# Side-chain swaps in an antibody Fv against an HMA domain-containing protein

The target, an HMA domain-containing protein: MTSHRYEFRIAGHLAPSTREAFEGMTVRDAPPETVVRGTVVDDAHLHGVLALIQDLGLQVVAVQRVED

The starting Fv, numbered sequentially along each chain: VH: EVQLVESGGGLVQPGGSLRLSCATSGFIFRVFYMSWVRQPPGKALEWLGFIRSKAMGYTTEYSASVKGRFSISRDNSQSILYLQMNTLRAEDSATYYCARSGFFHSPMTYWGQGTSVTVSS VL: DIVMTQSPSSLAVSAGEKVTMSCKSSQSLRTSDSDIYLLAWYQQKPGQSPKLLIYWASRRYSGVPDRFTGSGSGTDFTLTINGVQAEDLAVYYCKQDLNGPTFGGGTKLELK

The predicted pose of the binder on its target:
Amino acid sequence: MTSHRYEFRIAGHLAPSTREAFEGMTVRDAPPETVVRGTVVDDAHLHGVLALIQDLGLQVVAVQRVED
Amino acid sequence: EVQLVESGGGLVQPGGSLRLSCATSGFIFRVFYMSWVRQPPGKALEWLGFIRSKAMGYTTEYSASVKGRFSISRDNSQSILYLQMNTLRAEDSATYYCARSGFFHSPMTYWGQGTSVTVSS
Amino acid sequence: DIVMTQSPSSLAVSAGEKVTMSCKSSQSLRTSDSDIYLLAWYQQKPGQSPKLLIYWASRRYSGVPDRFTGSGSGTDFTLTINGVQAEDLAVYYCKQDLNGPTFGGGTKLELK
């Protein structure tokens, strides 16, 4: 997998401590969702972000590669 | 506010054992990798190992210098990281830091203040 | 292990000067699927624990003054301080994050 910017749309609002867990990524409100966006350097990194989301008990609405 | 506080350092004889603790607060402990790093007096930093997050099964990795003698564990209910050091040698004398790491290829973004270990006969 | 070599081991400069220090790795720090280099820089002031300055070779960590610049690629990396201030007196360490993290030997910065 090539390095690309990714957008993770997450159901609901994220508390500050939960937002803080997304190191190196931008977290913004987009009700009824929260959008987490940043650079993903390889497949292991992508899987790590998805595992983090699962470990926090969050629901992924969509994952998209985005340009910047 | 993220806090990491090491404790349990002290004077120990060669061949002895010591367990260090790192009490953490201000973040969701279970989702982070946690590292131990040491620094002998006047010398460079040396990474010792880490323990992975809950999602990664809490597996560990160690540097060659300590593999087989040191083990890292975590208590997620209390948000405490541990370093068990066995078969201590004089060259293990150092300040020991815990640090919060991200989940993969992450830098160490937060460090504790360190606890001193002296191995002396 | 990936060996990290820093140079010089120490240097002294006057306040306001530009400082450049080198970090070289024994193998490329490029991720297999990107042009990102997994190299971090840490600052350790006397009597303090290290603090992150730069990650992925060139990205400043939050709160780090813009006088600190990371650059480089492949195996050759540079930390530059443009306009050194008194509070920048420290030892600077590079660290690779590709496989089993390893630190360089450090560069000690002193003011004349």

All structures and binding changes here were computed from predicted interfaces, not measured.

## Trial 1: heavy Ile28 to Leu, Lys54 to Tyr and Gly102 to His

Carrying these swaps, the modelled complex appeared less stable than the starting design, which remained the working design. Heavy Ile28, in CDR-H1, had rested against the target's helical Ser17, Thr18 and Leu56, while heavy Lys54 (CDR-H2) and Gly102 (CDR-H3) only grazed the target. The variant could not be placed reliably, so its contacts offered no explanation.

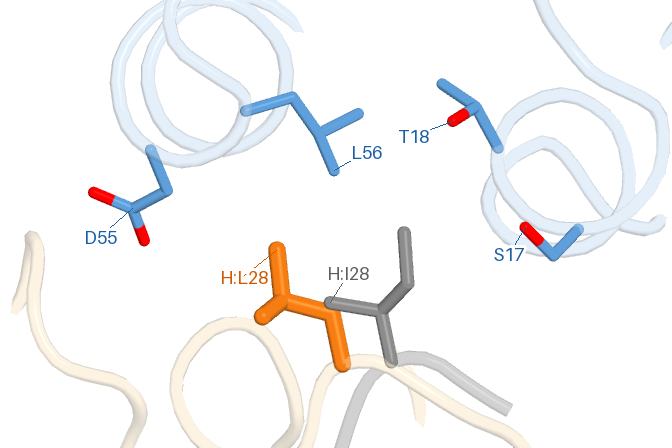
Heavy Ile28 to Leu, with the old side chain gray, the new one orange, and target Ser17, Thr18, Asp55 and Leu56 blue. Only one of the repeated predictions is pictured each time, with dashes for its possible hydrogen bonds; the description keeps to bonds found in a majority of the models.

## Trial 2: heavy Arg100 to Gln and Gly102 to Phe; light Asp33 to Glu

The variant's predicted grip loosened sharply, and it was discarded. Heavy Arg100, in CDR-H3, had formed salt bridges with target Glu20 and Glu23, and light Asp33, in CDR-L1, had lain against target Asp42. No dependable pose emerged. Neutral glutamine cannot form salt bridges, making it one plausible culprit.

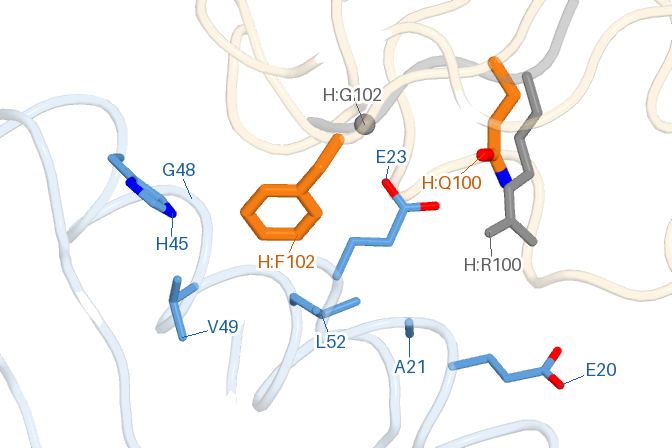
Heavy Arg100 to Gln and Gly102 to Phe, with target Glu20, Glu23, His45 and Leu52.

## Trial 3: heavy Thr109 to Val; light Ile36 to Val

According to the prediction, this pair made the binder better at holding the target, and it became the working design. Heavy Thr109, in CDR-H3, had hydrogen-bonded to target Glu23; valine, similarly shaped but without the hydroxyl, only brushed it. Light Val36, in CDR-L1, kept isoleucine's contact with target Val41. These contacts did not explain the gain.

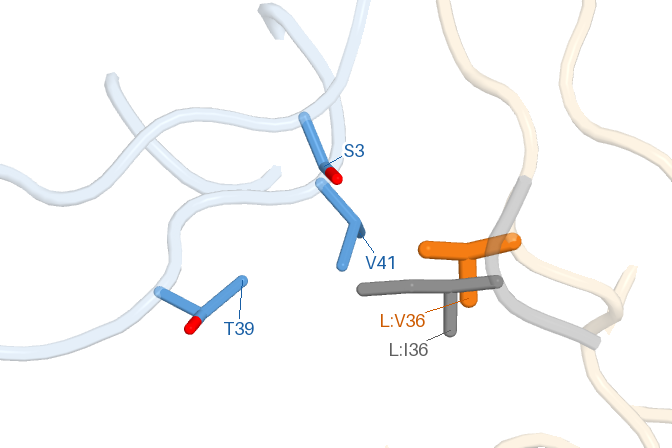
Light Ile36 to Val, with target Ser3, Thr39 and Val41.

## Trial 4: heavy Gly102 to Leu and His105 to Ile; light Val36 to Ile

Incorporating these swaps left predicted affinity about the same, so none was kept. Heavy Leu102 reached target Glu23 and Leu52, while heavy Ile105, in CDR-H3, traded histidine's hydrogen bond to target Asp42 for packing against His45. Light Ile36 still met target Val41. Heavy Arg30 and Lys54 gained salt bridges to target Asp55, but heavy Ile28, Val31 and Ala55 lost contacts, perhaps cancelling the benefit.

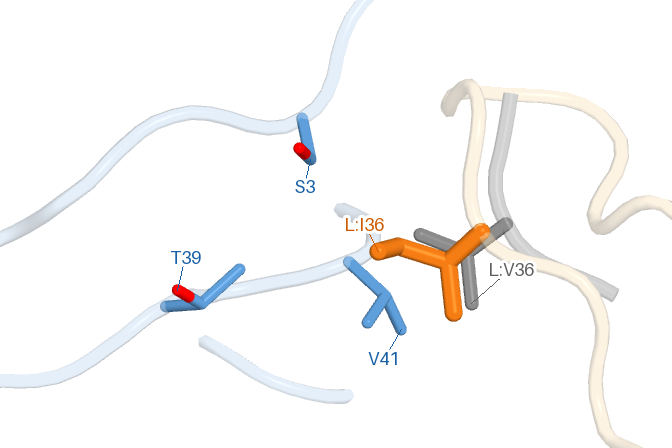
Light Val36 to Ile, with target Ser3, Thr39 and Val41.

## Trial 5: heavy Phe27 to Asp, Ser53 to Gly and Val109 to Met

The takeaway was that predicted binding deteriorated greatly, and the swaps were dropped. Heavy positions 27 (CDR-H1) and 53 (CDR-H2) lost their faint contacts with target Glu20 and Asp55, respectively, although heavy Met109 settled against target Glu23. Aspartate near a glutamate may have been repelled, and glycine may have made its loop too flexible.

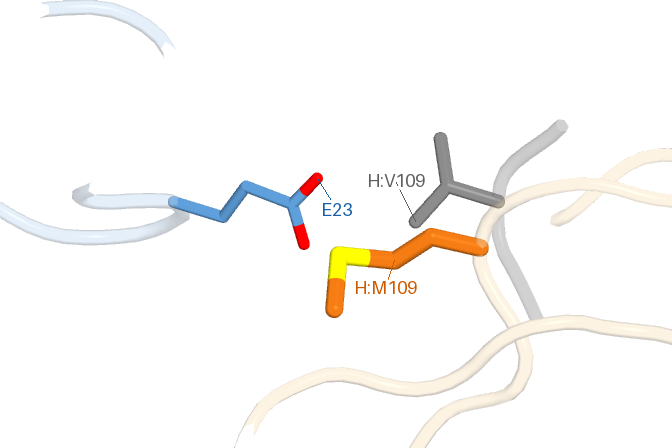
Heavy Val109 to Met, with target Glu23.

## Trial 6: heavy Ser53 to Met; light Asp33 to Asn

With this pair, the modelled complex appeared less stable than the working design, which stood. Light Asn33 removed a negative charge near target Asp43 and added backbone hydrogen bonds to the target's N-terminus, but stopped touching target Asp42. Heavy Met53 had no lasting contact. Both replacements of heavy Ser53 had now fared badly, hinting that serine supported its loop.

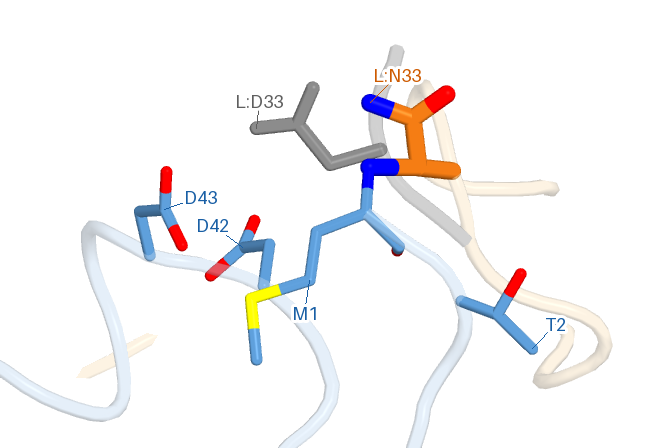
Light Asp33 to Asn, with target Met1, Thr2, Asp42 and Asp43.

## Trial 7: heavy Lys54 to Arg and Gly102 to Leu; light Asn99 to Ser

The predicted grip tightened, and all three swaps entered the working design. Heavy Arg54 formed a salt bridge with target Asp55, which lysine had only grazed, and heavy Arg30 gained one too. Heavy Leu102 laid a hydrophobic side chain against target Glu23 and Leu52, where glycine had offered none. Light position 99, in CDR-L3, stayed clear of the target. Charge pairing and packing plausibly outweighed contacts lost by heavy Ala55 and His105.

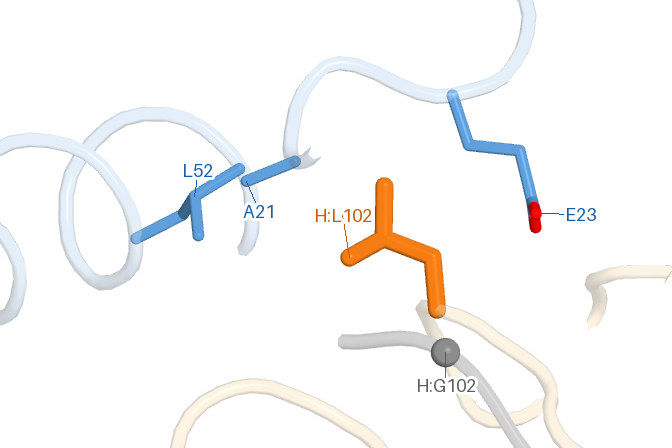
Heavy Gly102 to Leu, with target Ala21, Glu23 and Leu52.

## Trial 8: heavy Phe27 to Met and Val109 to Thr; light Ser34 to Thr

According to the prediction, these swaps made the binder worse at holding the target, and none survived. Heavy Thr109 regained its hydrogen bond to target Glu23. Light Thr34, in CDR-L1, kept serine's bond to the target's Val41 backbone and added packing on Val41 and Asp42. Heavy Met27, like phenylalanine, skimmed target Glu20. Apart from light Asp33 leaving target Met1, the contacts gave no reason for the decline.

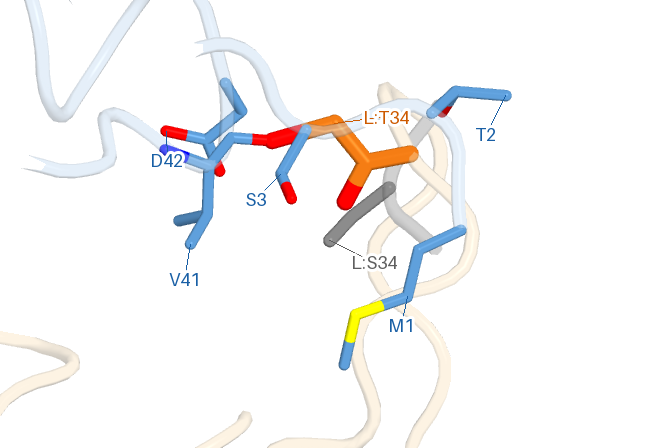
Light Ser34 to Thr, with target Ser3, Val41 and Asp42.

## Trial 9: heavy Val109 to Thr; light Thr31 to Tyr

Incorporating this pair greatly reduced predicted affinity, and it was set aside. Heavy Val109 had been resting against target Glu23, while light Thr31, in CDR-L1, had only brushed target Asp42. The variant's position on the target was uncertain, leaving the cause unresolved.

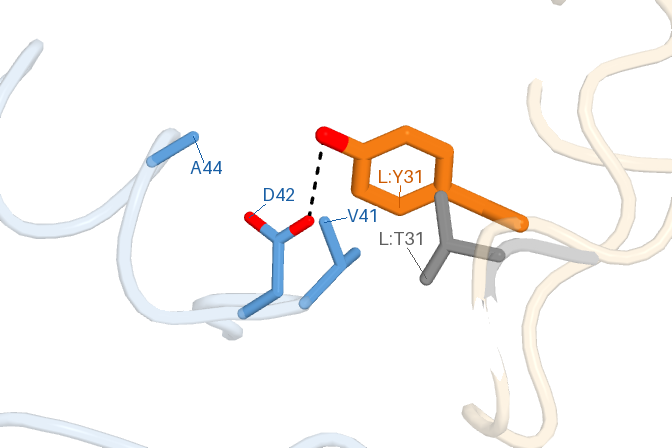
Light Thr31 to Tyr, with target Val41, Asp42 and Ala44.

## Trial 10: heavy Arg54 to Tyr and Leu102 to Phe

Here, predicted binding deteriorated steeply, so the working design stayed. No reliable pose was found. Tyrosine could not replace heavy Arg54's salt bridge to target Asp55, and phenylalanine may have been too bulky for heavy Leu102's place beside target Glu23 and Leu52. Rings at these positions had also accompanied uncertain poses in trials 1 and 2.

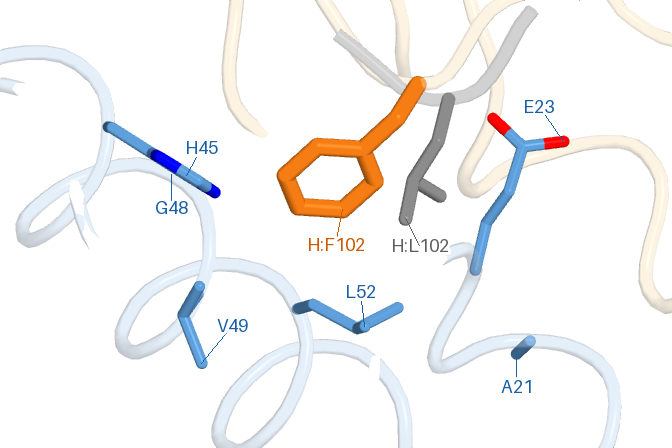
Heavy Leu102 to Phe, with target Ala21, Glu23, His45 and Leu52.

## Trial 11: heavy Ala55 to Lys and Arg100 to Lys

Carrying both lysines, the modelled complex appeared far less stable, and they were rejected. Again the pose was uncertain. Lysine kept heavy Arg100's charge but lacked the broad guanidinium group that may have helped it span target Glu20 and Glu23. Alternatively, a long side chain at heavy 55, in CDR-H2, may have crowded the target helix, whose Ala51 and Asp55 the alanine had just touched.

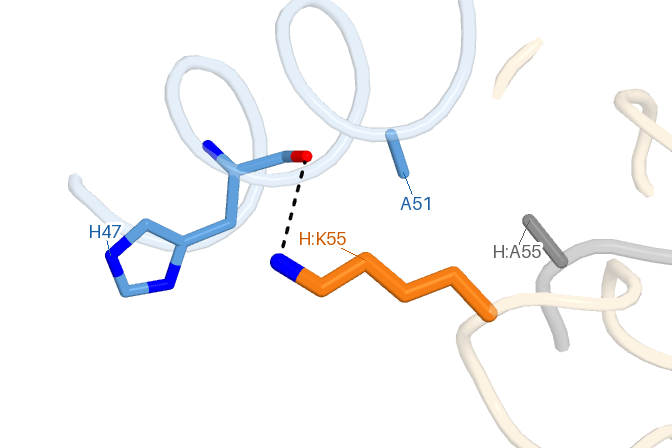
Heavy Ala55 to Lys, with target His47 and Ala51.

## Trial 12: heavy Tyr33 to Phe and Val109 to Thr; light Val36 to Ile

The predicted grip loosened, and the working design was retained. Heavy position 33, in CDR-H1, had no stable target contact either way, and light Ile36 still lay against target Val41. Some packing appeared elsewhere, while light Asp35 lost a hydrogen bond to target Ser3. Heavy Thr109 again bonded to target Glu23, yet every return to threonine had accompanied a decline, suggesting that this bond was worth little.

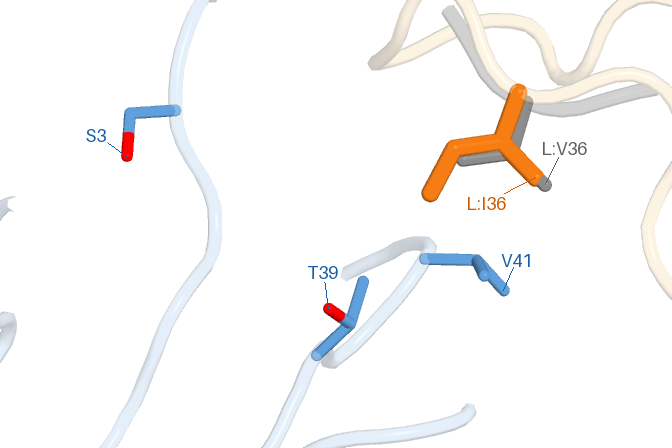
Light Val36 to Ile, with target Ser3, Thr39 and Val41.

## Trial 13: heavy His105 to Ile; light Thr31 to Tyr and Val36 to Ile

According to the prediction, these swaps made the binder better at holding the target, and all were carried forward. Heavy Ile105 packed against target His45, replacing histidine's faint contact with target Asp42. Light Tyr31 covered target Val41 and Asp42 and hydrogen-bonded to the latter, while light Ile36 reached target Ser3 as well as Val41. Broader packing probably offset light Ser34's lost hydrogen bond. The same tyrosine had appeared in trial 9, so its companions evidently mattered.

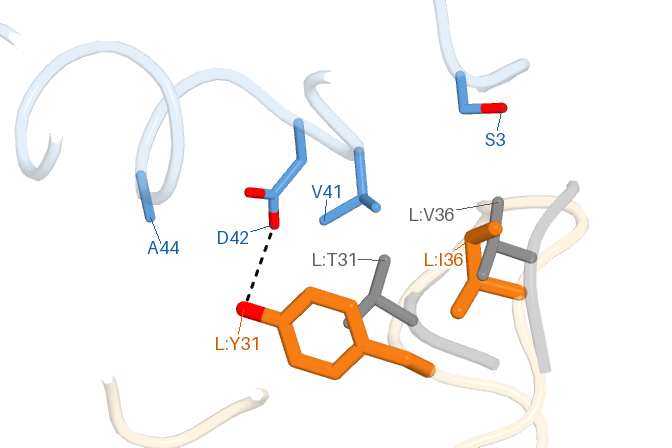
Light Thr31 to Tyr and Val36 to Ile, with target Ser3, Val41, Asp42 and Ala44.

## Trial 14: heavy Arg30 to Val and Arg100 to His; light Tyr55 to Thr

Incorporating these swaps cut predicted affinity severely, and none was adopted. Heavy Arg30, in CDR-H1, had paired with target Asp55, and heavy Arg100 with target Glu20 and Glu23. Light Tyr55, in the framework, had only grazed target Gly24. No trustworthy pose emerged, but stripping positive charge from opposite these acidic residues was a likely cause.

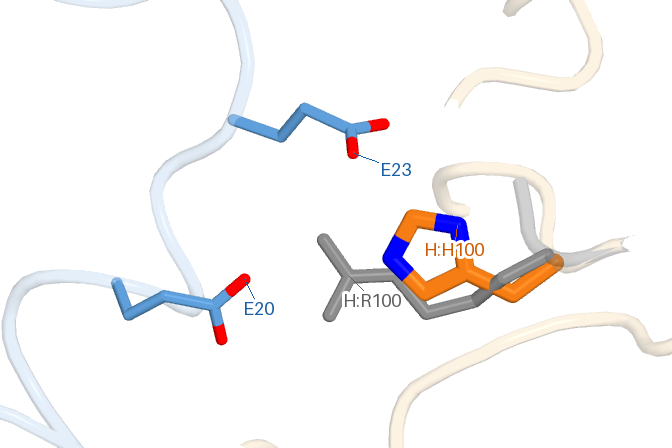
Heavy Arg100 to His, with the variant laid onto the earlier design's pose beside target Glu20 and Glu23.

## Trial 15: heavy Leu102 to Asn and Phe103 to Ser; light Tyr31 to His

The upshot was a large deterioration in predicted binding, and the variant was dropped. Heavy Phe103, in CDR-H3, had nestled against target His45, Gly48, Val49 and Leu52; serine lost them all. Heavy Asn102 exchanged leucine's packing for a hydrogen bond to the target's Glu23 backbone. Light His31 preserved tyrosine's contacts, so the lost hydrophobic packing in CDR-H3 seemed the likelier cause.

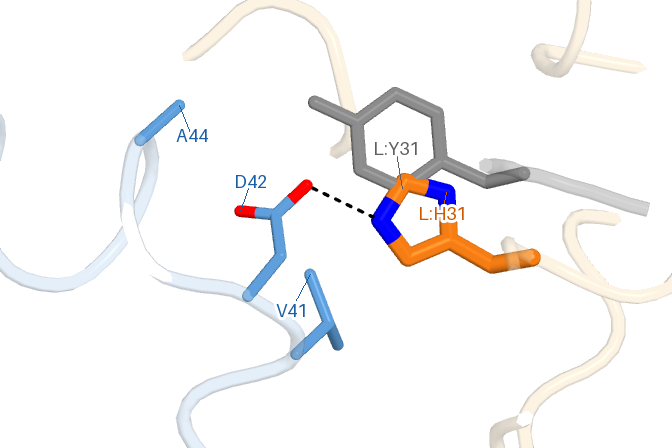
Light Tyr31 to His, with target Val41, Asp42 and Ala44.

## Trial 16: heavy Phe27 to Met; light Asp97 to Asn

Carrying this pair, the modelled complex appeared more stable, and it became the working design. Heavy Met27 skimmed target Ser17 as well as Glu20, light position 97 (CDR-L3) remained out of steady contact, and light Ile36 left target Ser3. The contacts explained little, though shedding a negative charge may have suited this acidic target.

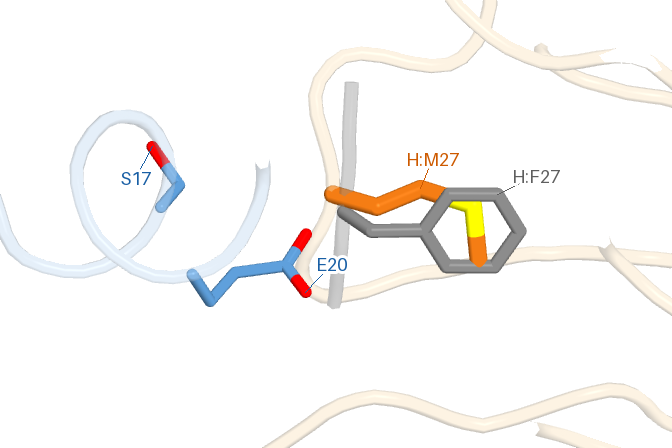
Heavy Phe27 to Met, with target Ser17 and Glu20.

## The resulting design

The trial 16 variant was the best overall, with a confidently modelled interface and far better predicted binding than the start. It carried heavy Met27, Arg54, Leu102, Ile105 and Val109 and light Tyr31, Asn97 and Ser99, with light Ile36 restored.

Its sequence: VH: EVQLVESGGGLVQPGGSLRLSCATSGMIFRVFYMSWVRQPPGKALEWLGFIRSRAMGYTTEYSASVKGRFSISRDNSQSILYLQMNTLRAEDSATYYCARSLFFISPMVYWGQGTSVTVSS VL: DIVMTQSPSSLAVSAGEKVTMSCKSSQSLRYSDSDIYLLAWYQQKPGQSPKLLIYWASRRYSGVPDRFTGSGSGTDFTLTINGVQAEDLAVYYCKQNLSGPTFGGGTKLELK

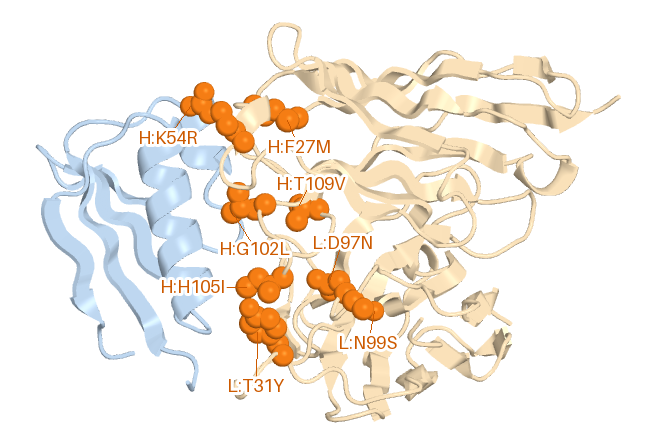
The whole final complex, with the target pale blue, the binder pale orange, and side chains that differ from the start as orange spheres.

## What this target wants from a binder

No swap was tested alone, so individual preferences remain inferences. The predictions favored a hydrophobic center on the target's helices: aromatic heavy Phe103 against His45, Gly48, Val49 and Leu52, flanked by aliphatic heavy Leu102 and Ile105, with heavy Ile28 and Val31 covering target Leu56.

Around it, they favored arginines facing acidic residues: heavy Arg100 for target Glu20 and Glu23, and heavy Arg30 and Arg54 for target Asp55. Light Tyr31, Ile36 and Trp56 supplied bulky packing around target Val41, while light Asp35 and Arg59 hydrogen-bonded to target Ser3 and Thr39, respectively.

The predictions argued against replacing heavy Arg100, even with lysine, against rings at heavy 54 or 102, and against small polar residues in the hydrophobic center. They also leaned toward keeping heavy Ser53, and toward valine at heavy 109 despite threonine's extra hydrogen bond.